The target was a glycerophosphodiester phosphodiesterase from Lactobacillaceae.

Target sequence: MKEVMNLTFKIFGHRGYPVRFPENSLEGFRYVATHGIYGAETDVQRTKDEQLVIMHDEWIDRTTNGRGMIKDYTLEELREFRLANGEPIPTLAEFLAVFVDTDIQIDIEFKTSFNRYLGIEAQTQRMVERAGLAQQTLYCSFNPDSLLEIHNIAPQMERALLVELPELPDWGRIHGIVDSLHTHQYLPDIQIPQRIWSVDDPKQMRAQLHLPYVDGLITNRFELAKDMVEREERLMRDV

Starting minibinder: MKFTKEDLREFLKENGYYMDEEELEYALSLLYSYRISDEFAEIFLERYPDSPVPKEVLVEMARKFRKYLR

Backbone model:
């Protein structure tokens, strides 16, 4: 029987679960960890004193009660600001601790297109290894140089190229070291795994399940995506 | 293929608008982080709701400069 039980569609909780909890909050990640999806996606930035923290923007203004760039604060200073739920900005170590003893995959984005954060790739990999999570971590970036750096440091790690436009940056140079695409638009001519971001509309979620080489999606609405996948699996069984 | 605050300043000037240094740096960082032009414009205006720069001009700026990010 060619049933959906062999279809391992990979749902990633984008910044955890931002429709219900502050994005990139420990509360959101703990909710993901207890609700059994394939993975959680997050973003790593670095403080003035070279500590790794979890935040999508280089500036704290949008998601905290503070102002300014992460790179201009020490960790101690940064930890005085609060997310909407009263949490401080998480450290990478705190994020990783949520997933110790789980099977949940971790997708860590290197935010190196604006601030390069020299050495952040090796620093992140060492922390992931120290936490015992290397076998359930993948990396993504819009910056091909970060993927090359991870390939040089830890070639066993899965590397995903983030793309917004149909053009693949540096593809001739890097395609040999890119394991998957995290793409805004489906690319029918690319024959490695693709995960579509961010897919929050139920009709569009369903459409992704049937596209060649698409094996997952990144979504702000993981509970809806989980229900949609389960519904499609039931429909395929009830032929 | 990178672009700078000065490139943004020139674009805005050509369209009859101005941002101060902090606004320019915030806009610049958002353009590198938000590859969807409408998202950039919405997030910028949420932070600077009194900005005289129209949303459509911010969207046009984002469309112009995202070509340099590949």
């Amino acid at each position: 029987m060619k049933e959906v039980m062999n279809l391992t569609f990979k749902i990633f909780g984008h910044r955890g679960y931002p429709v219900r909890f502050p994005e990139n909050s420990l509360e959101g990640f703990r909710y993901v960890a207890t609700h059994g999806i394939y993975g959680a996606e997050t973003d790593v930035q670095r403080t003035k004193d070279e500590q790794l923290v979890i935040m999508h923007d280089e500036w704290i203004d949008r998601t905290t009660n503070g102002r300014g760039m992460i790179k201009d604060y020490t960790l101690e200073e940064l930890r005085e600001f609060r997310l909407a739920n009263g949490e401080p900005i998480p450290t990478l170590a705190e994020f990783l601790a949520v997933f110790v003893d789980t099977d949940i995959q971790i997708d860590i984005e290197f935010k190196t297109s604006f601030n390069r954060y020299l050495g952040i790739e090796a620093q992140t990999q060492r922390m992931v290894e120290r936490a015992g999570l290397a076998q359930q971590t993948l990396y993504c970036s819009f910056n091909p140089d970060s993927l090359l750096e991870i390939h040089n440091i830890a070639p066993q790690m899965e590397r995903a190229l983030l793309v917004e436009l149909p053009e693949l940056p540096d593809w001739g140079r890097i395609h040999g070291i890119v394991d998957s695409l995290h793409t805004h638009q489906y690319l029918p001519d690319i024959q490695i795994p693709q995960r579509i971001w961010s897919v929050d509309d139920p009709k569009q979620m369903r459409a992704q399940l049937h596209l060649p080489y698409v094996d997952g999606l990144i979504t702000n609405r993981f509970e809806l995506a989980k229900d949609m996948v389960e519904r499609e699996e039931r429909l395929m069984r009830d032929v | 293929m990178k672009f700078t605050k000065e490139d943004l300043r020139e674009f805005l000037k050509e369209n009859g608008y101005y941002m101060d240094e902090e606004e320019l740096e915030y806009a610049l960082s958002l353009l590198y982080s938000y590859r969807i032009s409408d998202e950039f414009a919405e997030i910028f205006l949420e932070r600077y709701p009194d900005s005289p720069v129209p949303k459509e001009v911010l969207v046009e700026m984002a469309r112009k400069f995202r070509k340099y990010l590949r």

Nobody measured binding here: every structure and every outcome came from a computational prediction.

## Position 26

With Tyr26Leu, predicted binding weakened. Tyr26, in the binder's second helix, lay against the target's Trp59. Leucine kept that contact, although elsewhere binder Arg47 lost touch with target Arg67. A broad aromatic ring may have suited the tryptophan better than a smaller, branched side chain did. The starting design remained the parent sequence.

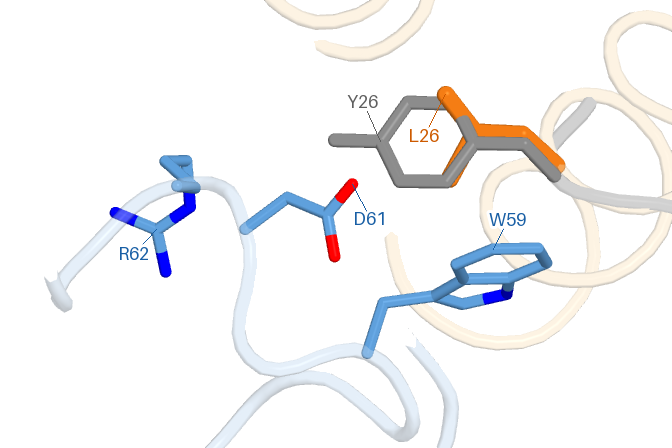
Tyr26Leu near target Trp59, Asp61 and Arg62, with the old side chain in gray, the new one in orange and target residues in blue. Here and below, any dashes link polar atoms that lie close in one sampled model; the text follows the consensus of the predictions, so the two can differ.

## Positions 29 and 47

For the Ser29Tyr+Arg47Asn variant, predicted affinity fell sharply. In helix 2, Ser29 had hydrogen-bonded to target Trp59 and touched Phe114. In helix 3, Arg47 had formed a salt bridge with target Asp61. The variant could not be placed reliably on the target. Crowding by the tyrosine or loss of the charge pair could have been responsible, and both substitutions were dropped.

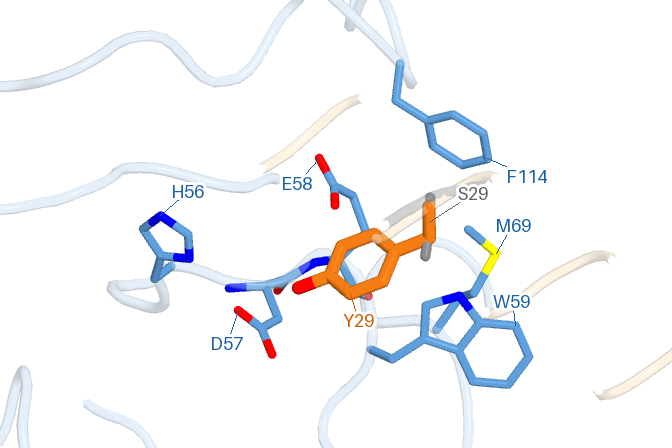
Ser29Tyr laid onto the parent's pose, among target residues including Glu58, Trp59, Met69 and Phe114.

## Position 32

Following Tyr32Glu, the binder was expected to hold the target far less tightly. Tyr32, in helix 2, had rested against target Ser113 and Phe114, and with glutamate no dependable arrangement emerged. A charged carboxylate was probably a poor replacement for a ring beside phenylalanine, and the tyrosine stayed.

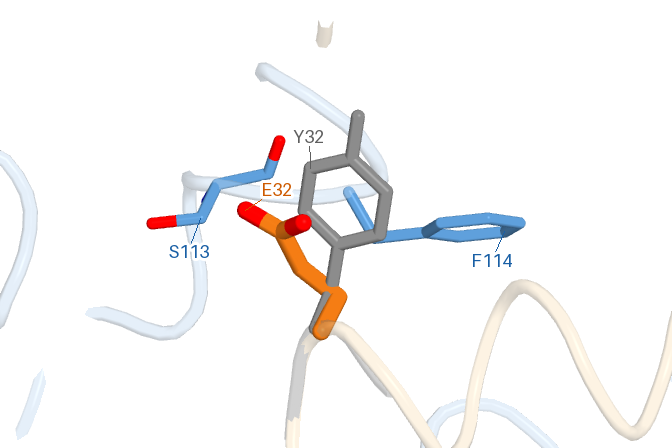
Tyr32Glu beside target Ser113 and Phe114.

## Positions 30 and 32

Versus the parent sequence, Leu30Gln+Tyr32Trp was predicted to bind far worse. Leu30, also in helix 2, had only grazed target Asp57, whereas Tyr32 had leaned on Ser113 and Phe114. Tryptophan preserved aromatic character but may have been too bulky. With no trustworthy complex, and with glutamine added at the same time, the cause stayed uncertain. Neither substitution was kept.

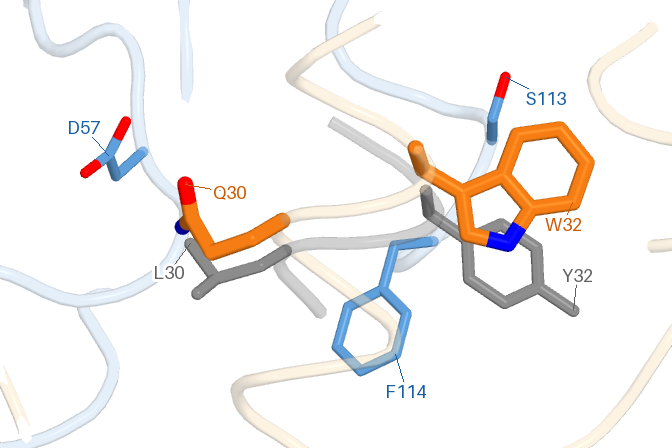
Leu30Gln+Tyr32Trp with target Asp57, Ser113 and Phe114.

## Positions 34 and 70

With Tyr34His+Arg70Gln, modelled binding improved. In the loop after helix 2, Tyr34 had hydrogen-bonded to target His56, Asp57 and Arg62. The smaller histidine still nestled against His56 and Asp57 and kept the bond to Asp57. Next door, binder Ser33 traded its hydrogen bond to target Glu58 for a backbone bond to His56.

At the binder's C-terminus, Arg70 had scarcely reached target Pro169. Glutamine, whose amide can both donate and accept hydrogen bonds, bonded to the backbone of target Leu165 and Glu167 and lay against Leu165. Either substitution could have supplied the gain, and both entered the parent sequence.

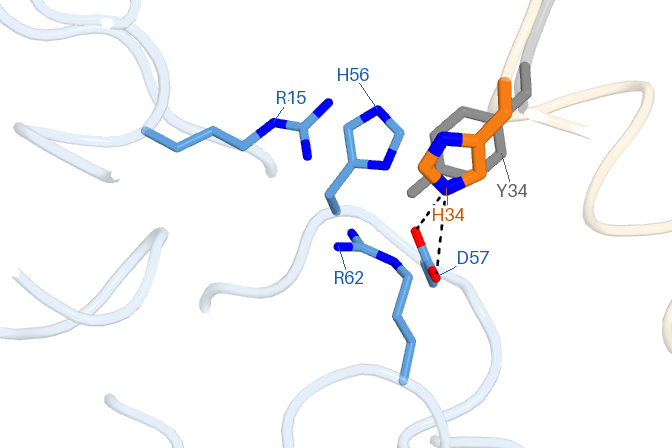
Tyr34His among target Arg15, His56, Asp57 and Arg62.

## Position 32 again

For the Tyr32Leu variant, computed affinity dropped far below that of the new parent sequence. Tyrosine's contacts with target Ser113 and Phe114 gave way to an uncertain placement of the whole binder, and the variant was set aside. Hydrophobic character alone apparently could not replace the shape or hydroxyl of tyrosine.

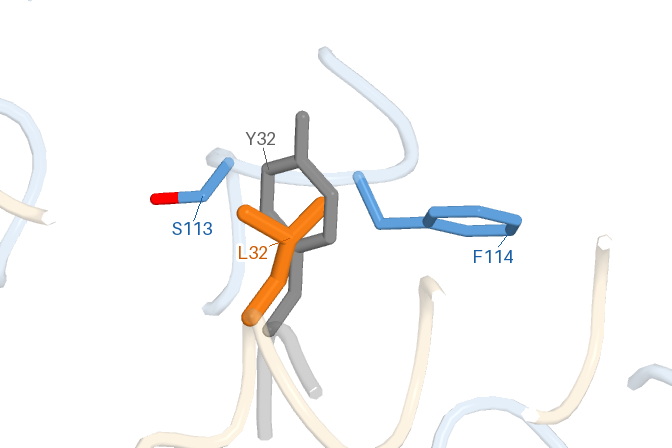
Tyr32Leu next to target Ser113 and Phe114.

## Positions 26 and 35

Following Tyr26Phe+Arg35Ile, the binder was predicted to bind much less tightly. Phenylalanine preserved the contact with target Trp59. In the binder's loop, however, Arg35 had stretched along target Phe142 and Glu164, while isoleucine merely brushed His56 and Asp57. Binder His34 also left those two target residues for Phe142. The rearrangement made position 35 the likelier cause, though it was not isolated, and the parent sequence stood.

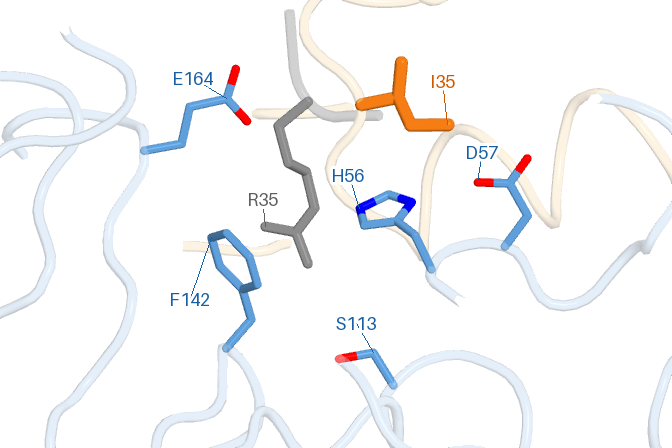
Arg35Ile with target His56, Asp57, Ser113, Phe142 and Glu164.

## Position 33

Versus the parent sequence, Ser33Asp bound far worse in the prediction. Ser33, at the end of helix 2, had made a backbone hydrogen bond to target His56, and the variant found no convincing fit. A negative charge near target Asp57 and Glu58 may have been hard to accommodate in this sequence. Serine was retained.

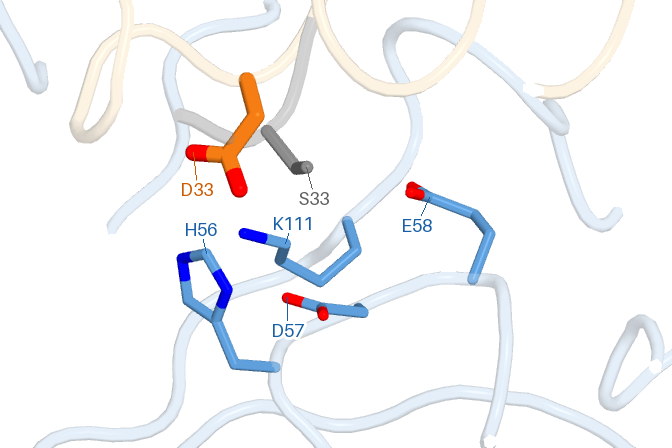
Ser33Asp near target His56, Asp57, Glu58 and Lys111.

## Positions 33 and 66

With Ser33Asp+Arg66Gln, predicted binding weakened greatly. Arg66, in helix 4, had formed a salt bridge with target Glu164, which neutral glutamine could not reproduce. The binder's position was again unresolved, but Ser33Asp had done that alone, so this discarded variant said little about Arg66.

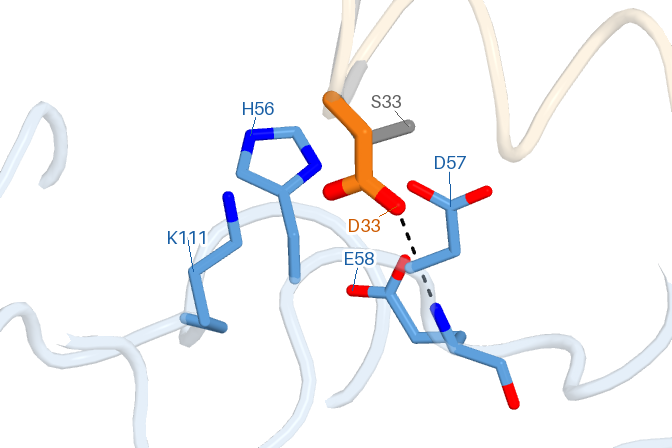
Ser33Asp in the double variant, with target His56, Asp57, Glu58 and Lys111.

## Positions 35 and 66

For the Arg35Asn+Arg66Met variant, modelled affinity fell steeply. Both arginines had contacted target Glu164, and their replacements hardly reached it. The salt bridge from position 66 disappeared, as did the contact between position 35 and target Phe142. New contacts from binder Lys67 and Gln70 did not compensate, suggesting that this acidic spot preferred long, positive side chains. Both arginines stayed.

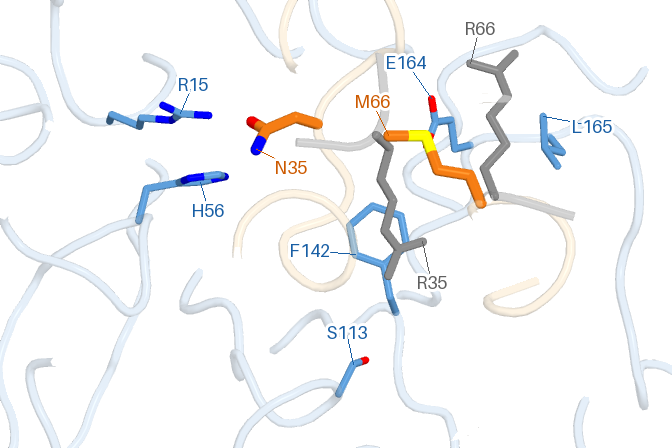
Arg35Asn+Arg66Met with target residues including His56, Phe142, Glu164 and Leu165.

## Position 47

Following Arg47Tyr, the expected hold on the target was far weaker. Binder Arg47 had paired with target Asp61 while lying close to the target's own Arg67. Tyrosine removed that meeting of like charges, yet no reliable complex resulted. The salt bridge was probably worth more than the repulsion cost, and arginine was kept.

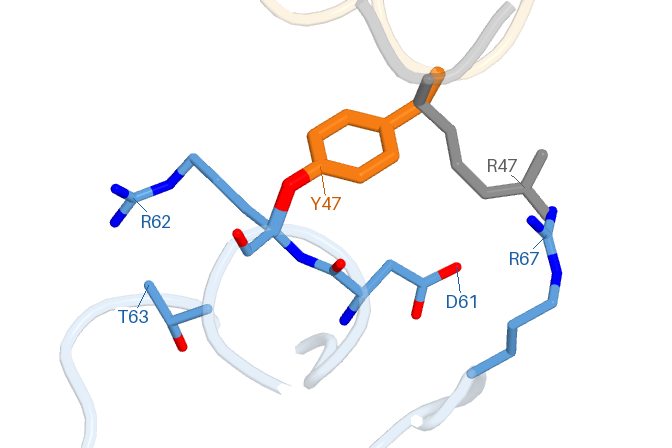
Arg47Tyr near target Asp61, Arg62, Thr63 and Arg67.

## Position 43

Versus the parent sequence, Ile43Val was predicted to bind better. Both side chains sat against target Arg62 from helix 3, but with valine, binder His34 also contacted Arg62. Trimming one carbon may have let these neighbors settle more closely together. Val43 joined the parent sequence.

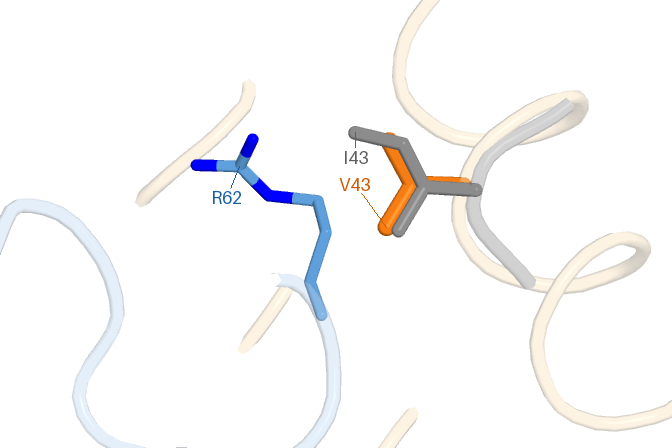
Ile43Val beside target Arg62.

## Position 35

With Arg35Lys, computed binding weakened sharply. Arginine had lain along target Phe142 and Glu164, whereas lysine made no lasting contact, and binder His34 lost its packing against target Arg62. Since the charge was unchanged, arginine's reach and flat guanidinium group seemed to be what mattered. Lysine was not carried forward.

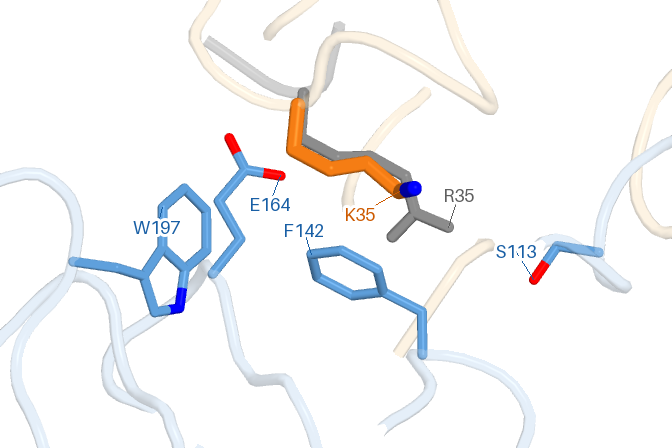
Arg35Lys with target Ser113, Phe142, Glu164 and Trp197.

## Positions 26, 32, 34 and 70

For the Tyr26Met+Tyr32Phe+His34Asp+Gln70Val variant, predicted affinity fell far below that of the parent sequence. The substitutions removed a ring beside target Trp59, took away the hydroxyl at binder position 32, put an acid where histidine had bonded to target Asp57, and replaced the terminal glutamine that had bonded to the target's backbone. No credible complex emerged to help separate these effects, and none of the four was adopted.

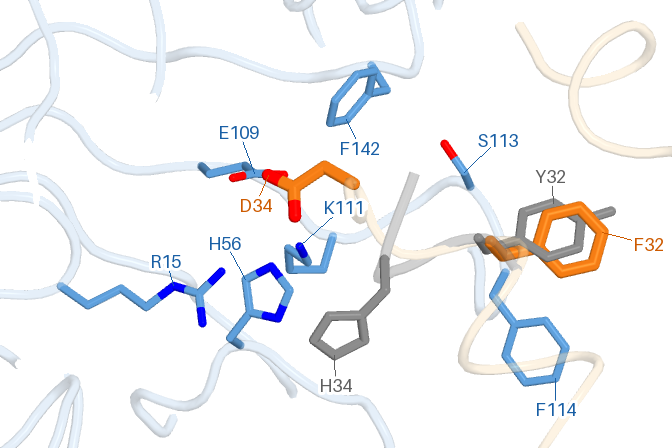
Tyr32Phe+His34Asp laid onto the parent's pose, with target residues including His56, Lys111, Ser113 and Phe114.

## Position 1

Following Met1His, the binder was expected to bind about as tightly as the parent sequence. The N-terminal methionine had touched target Phe114, while histidine found no consistent partner, so that contact appeared dispensable. With no clear gain, Met1 remained.

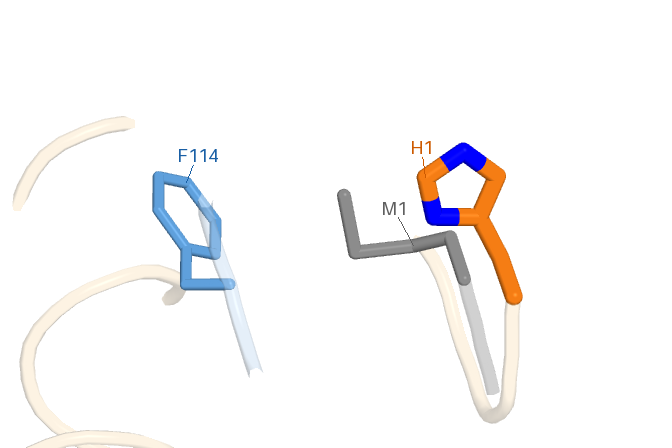
Met1His with target Phe114.

## Positions 29, 30, 33 and 63

Versus the parent sequence, Ser29Val+Leu30Thr+Ser33Asp+Arg63Glu bound better in the prediction. Val29 gave up serine's hydrogen bond to target Trp59 but tucked among Glu58, Trp59, Met69 and Phe114, a largely nonpolar setting plausibly suited to a compact hydrophobic residue. Asp33 kept the backbone bond to target His56, pressed against Asp57 and Glu58 despite their like charge, and bonded to the backbone of Glu58. Thr30 only skimmed target Trp59, and position 63, in helix 4, made no persistent contact before or after.

Elsewhere, binder Tyr26 reached target Asp61 and binder Arg35 bonded to target Ser113, while the binder's Glu25 and Gln70 let go of target Met69 and Leu165, respectively. Ser33Asp had fared badly twice, so its effect evidently depended on context. Val29 may have helped seat it, but the other substitutions, or the earlier Ile43Val, could also have contributed. All four were carried forward.

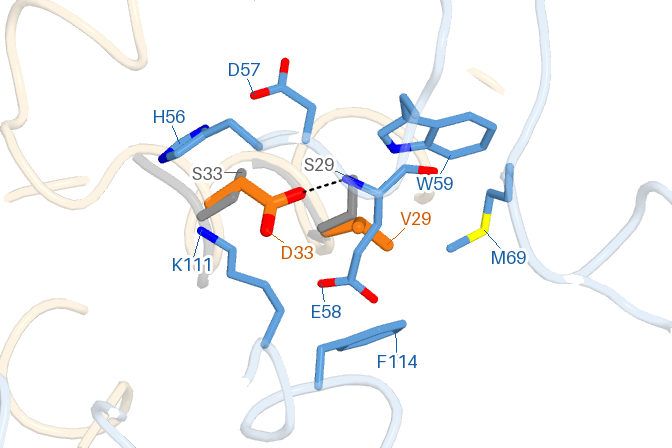
Ser29Val+Ser33Asp among target residues including His56, Asp57, Glu58, Trp59, Met69 and Phe114.

## Positions 33, 35, 47 and 70

With Asp33Ala+Arg35Lys+Arg47His+Gln70Glu, predicted binding weakened greatly. Ala33 touched only target Asp57, without aspartate's hydrogen bonds. Lys35 kept target Phe142 but lost Ser113 and Glu164, His47 met target Asp61 without a salt bridge, and Glu70 made only glancing contacts. Arg35Lys had been costly alone and probably contributed again, although its share was unknown. The parent sequence was unchanged.

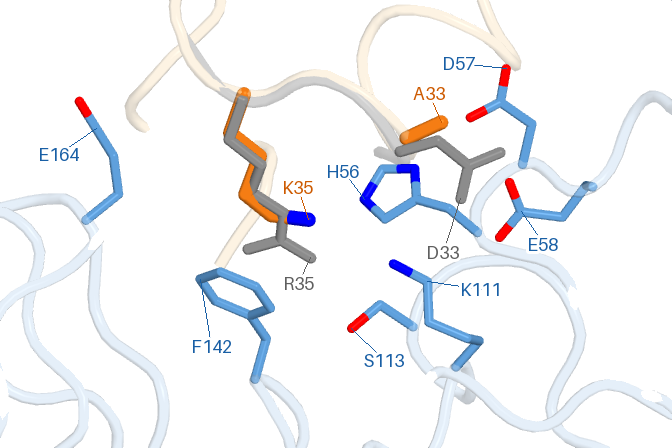
Asp33Ala+Arg35Lys with target residues including Asp57, Glu58, Ser113, Phe142 and Glu164.

## What the predictions favored

The best design carried Ser29Val+Leu30Thr+Ser33Asp+Tyr34His+Ile43Val+Arg63Glu+Arg70Gln and was predicted to bind far better than the start, through a well-defined interface.

Its sequence was: MKFTKEDLREFLKENGYYMDEEELEYALVTLYDHRISDEFAEVFLERYPDSPVPKEVLVEMAEKFRKYLQ

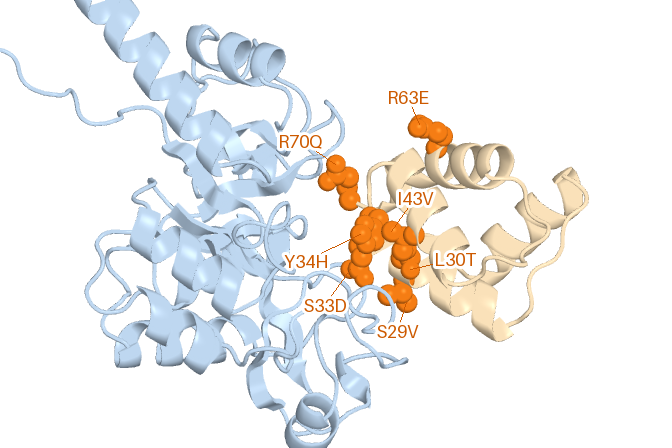
The whole final complex, with the target in pale blue, the binder in pale orange and side chains that differ from the start as orange spheres.

The predictions favored a binder whose second helix covered the target's Trp59 and Phe114, with tyrosines at positions 26 and 32, leucine at 28 and, as part of a group of substitutions, a compact valine at 29. Further along, they favored hydrogen-bonding residues at 33 and 34 facing target His56, Asp57 and Glu58, and specifically arginine at 35 against target Phe142 and Glu164. Binder Ile36, never varied, added packing against target His184 and Trp197.

Around that center, the preferred design set a small branched residue at 43 against target Arg62, and arginines at 47 and 66 opposite target Asp61 and Glu164. The individual value of binder Arg66 and Gln70 remained untested, and position 1 seemed to matter little.

The predictions argued against replacing binder Tyr32, exchanging Arg35 even for lysine, or giving up the salt bridge from Arg47, and less certainly against a bulky residue at 29. They also disfavored aspartate at 33 on its own, accepting it beside the target's acidic loop only when other binder positions had changed too.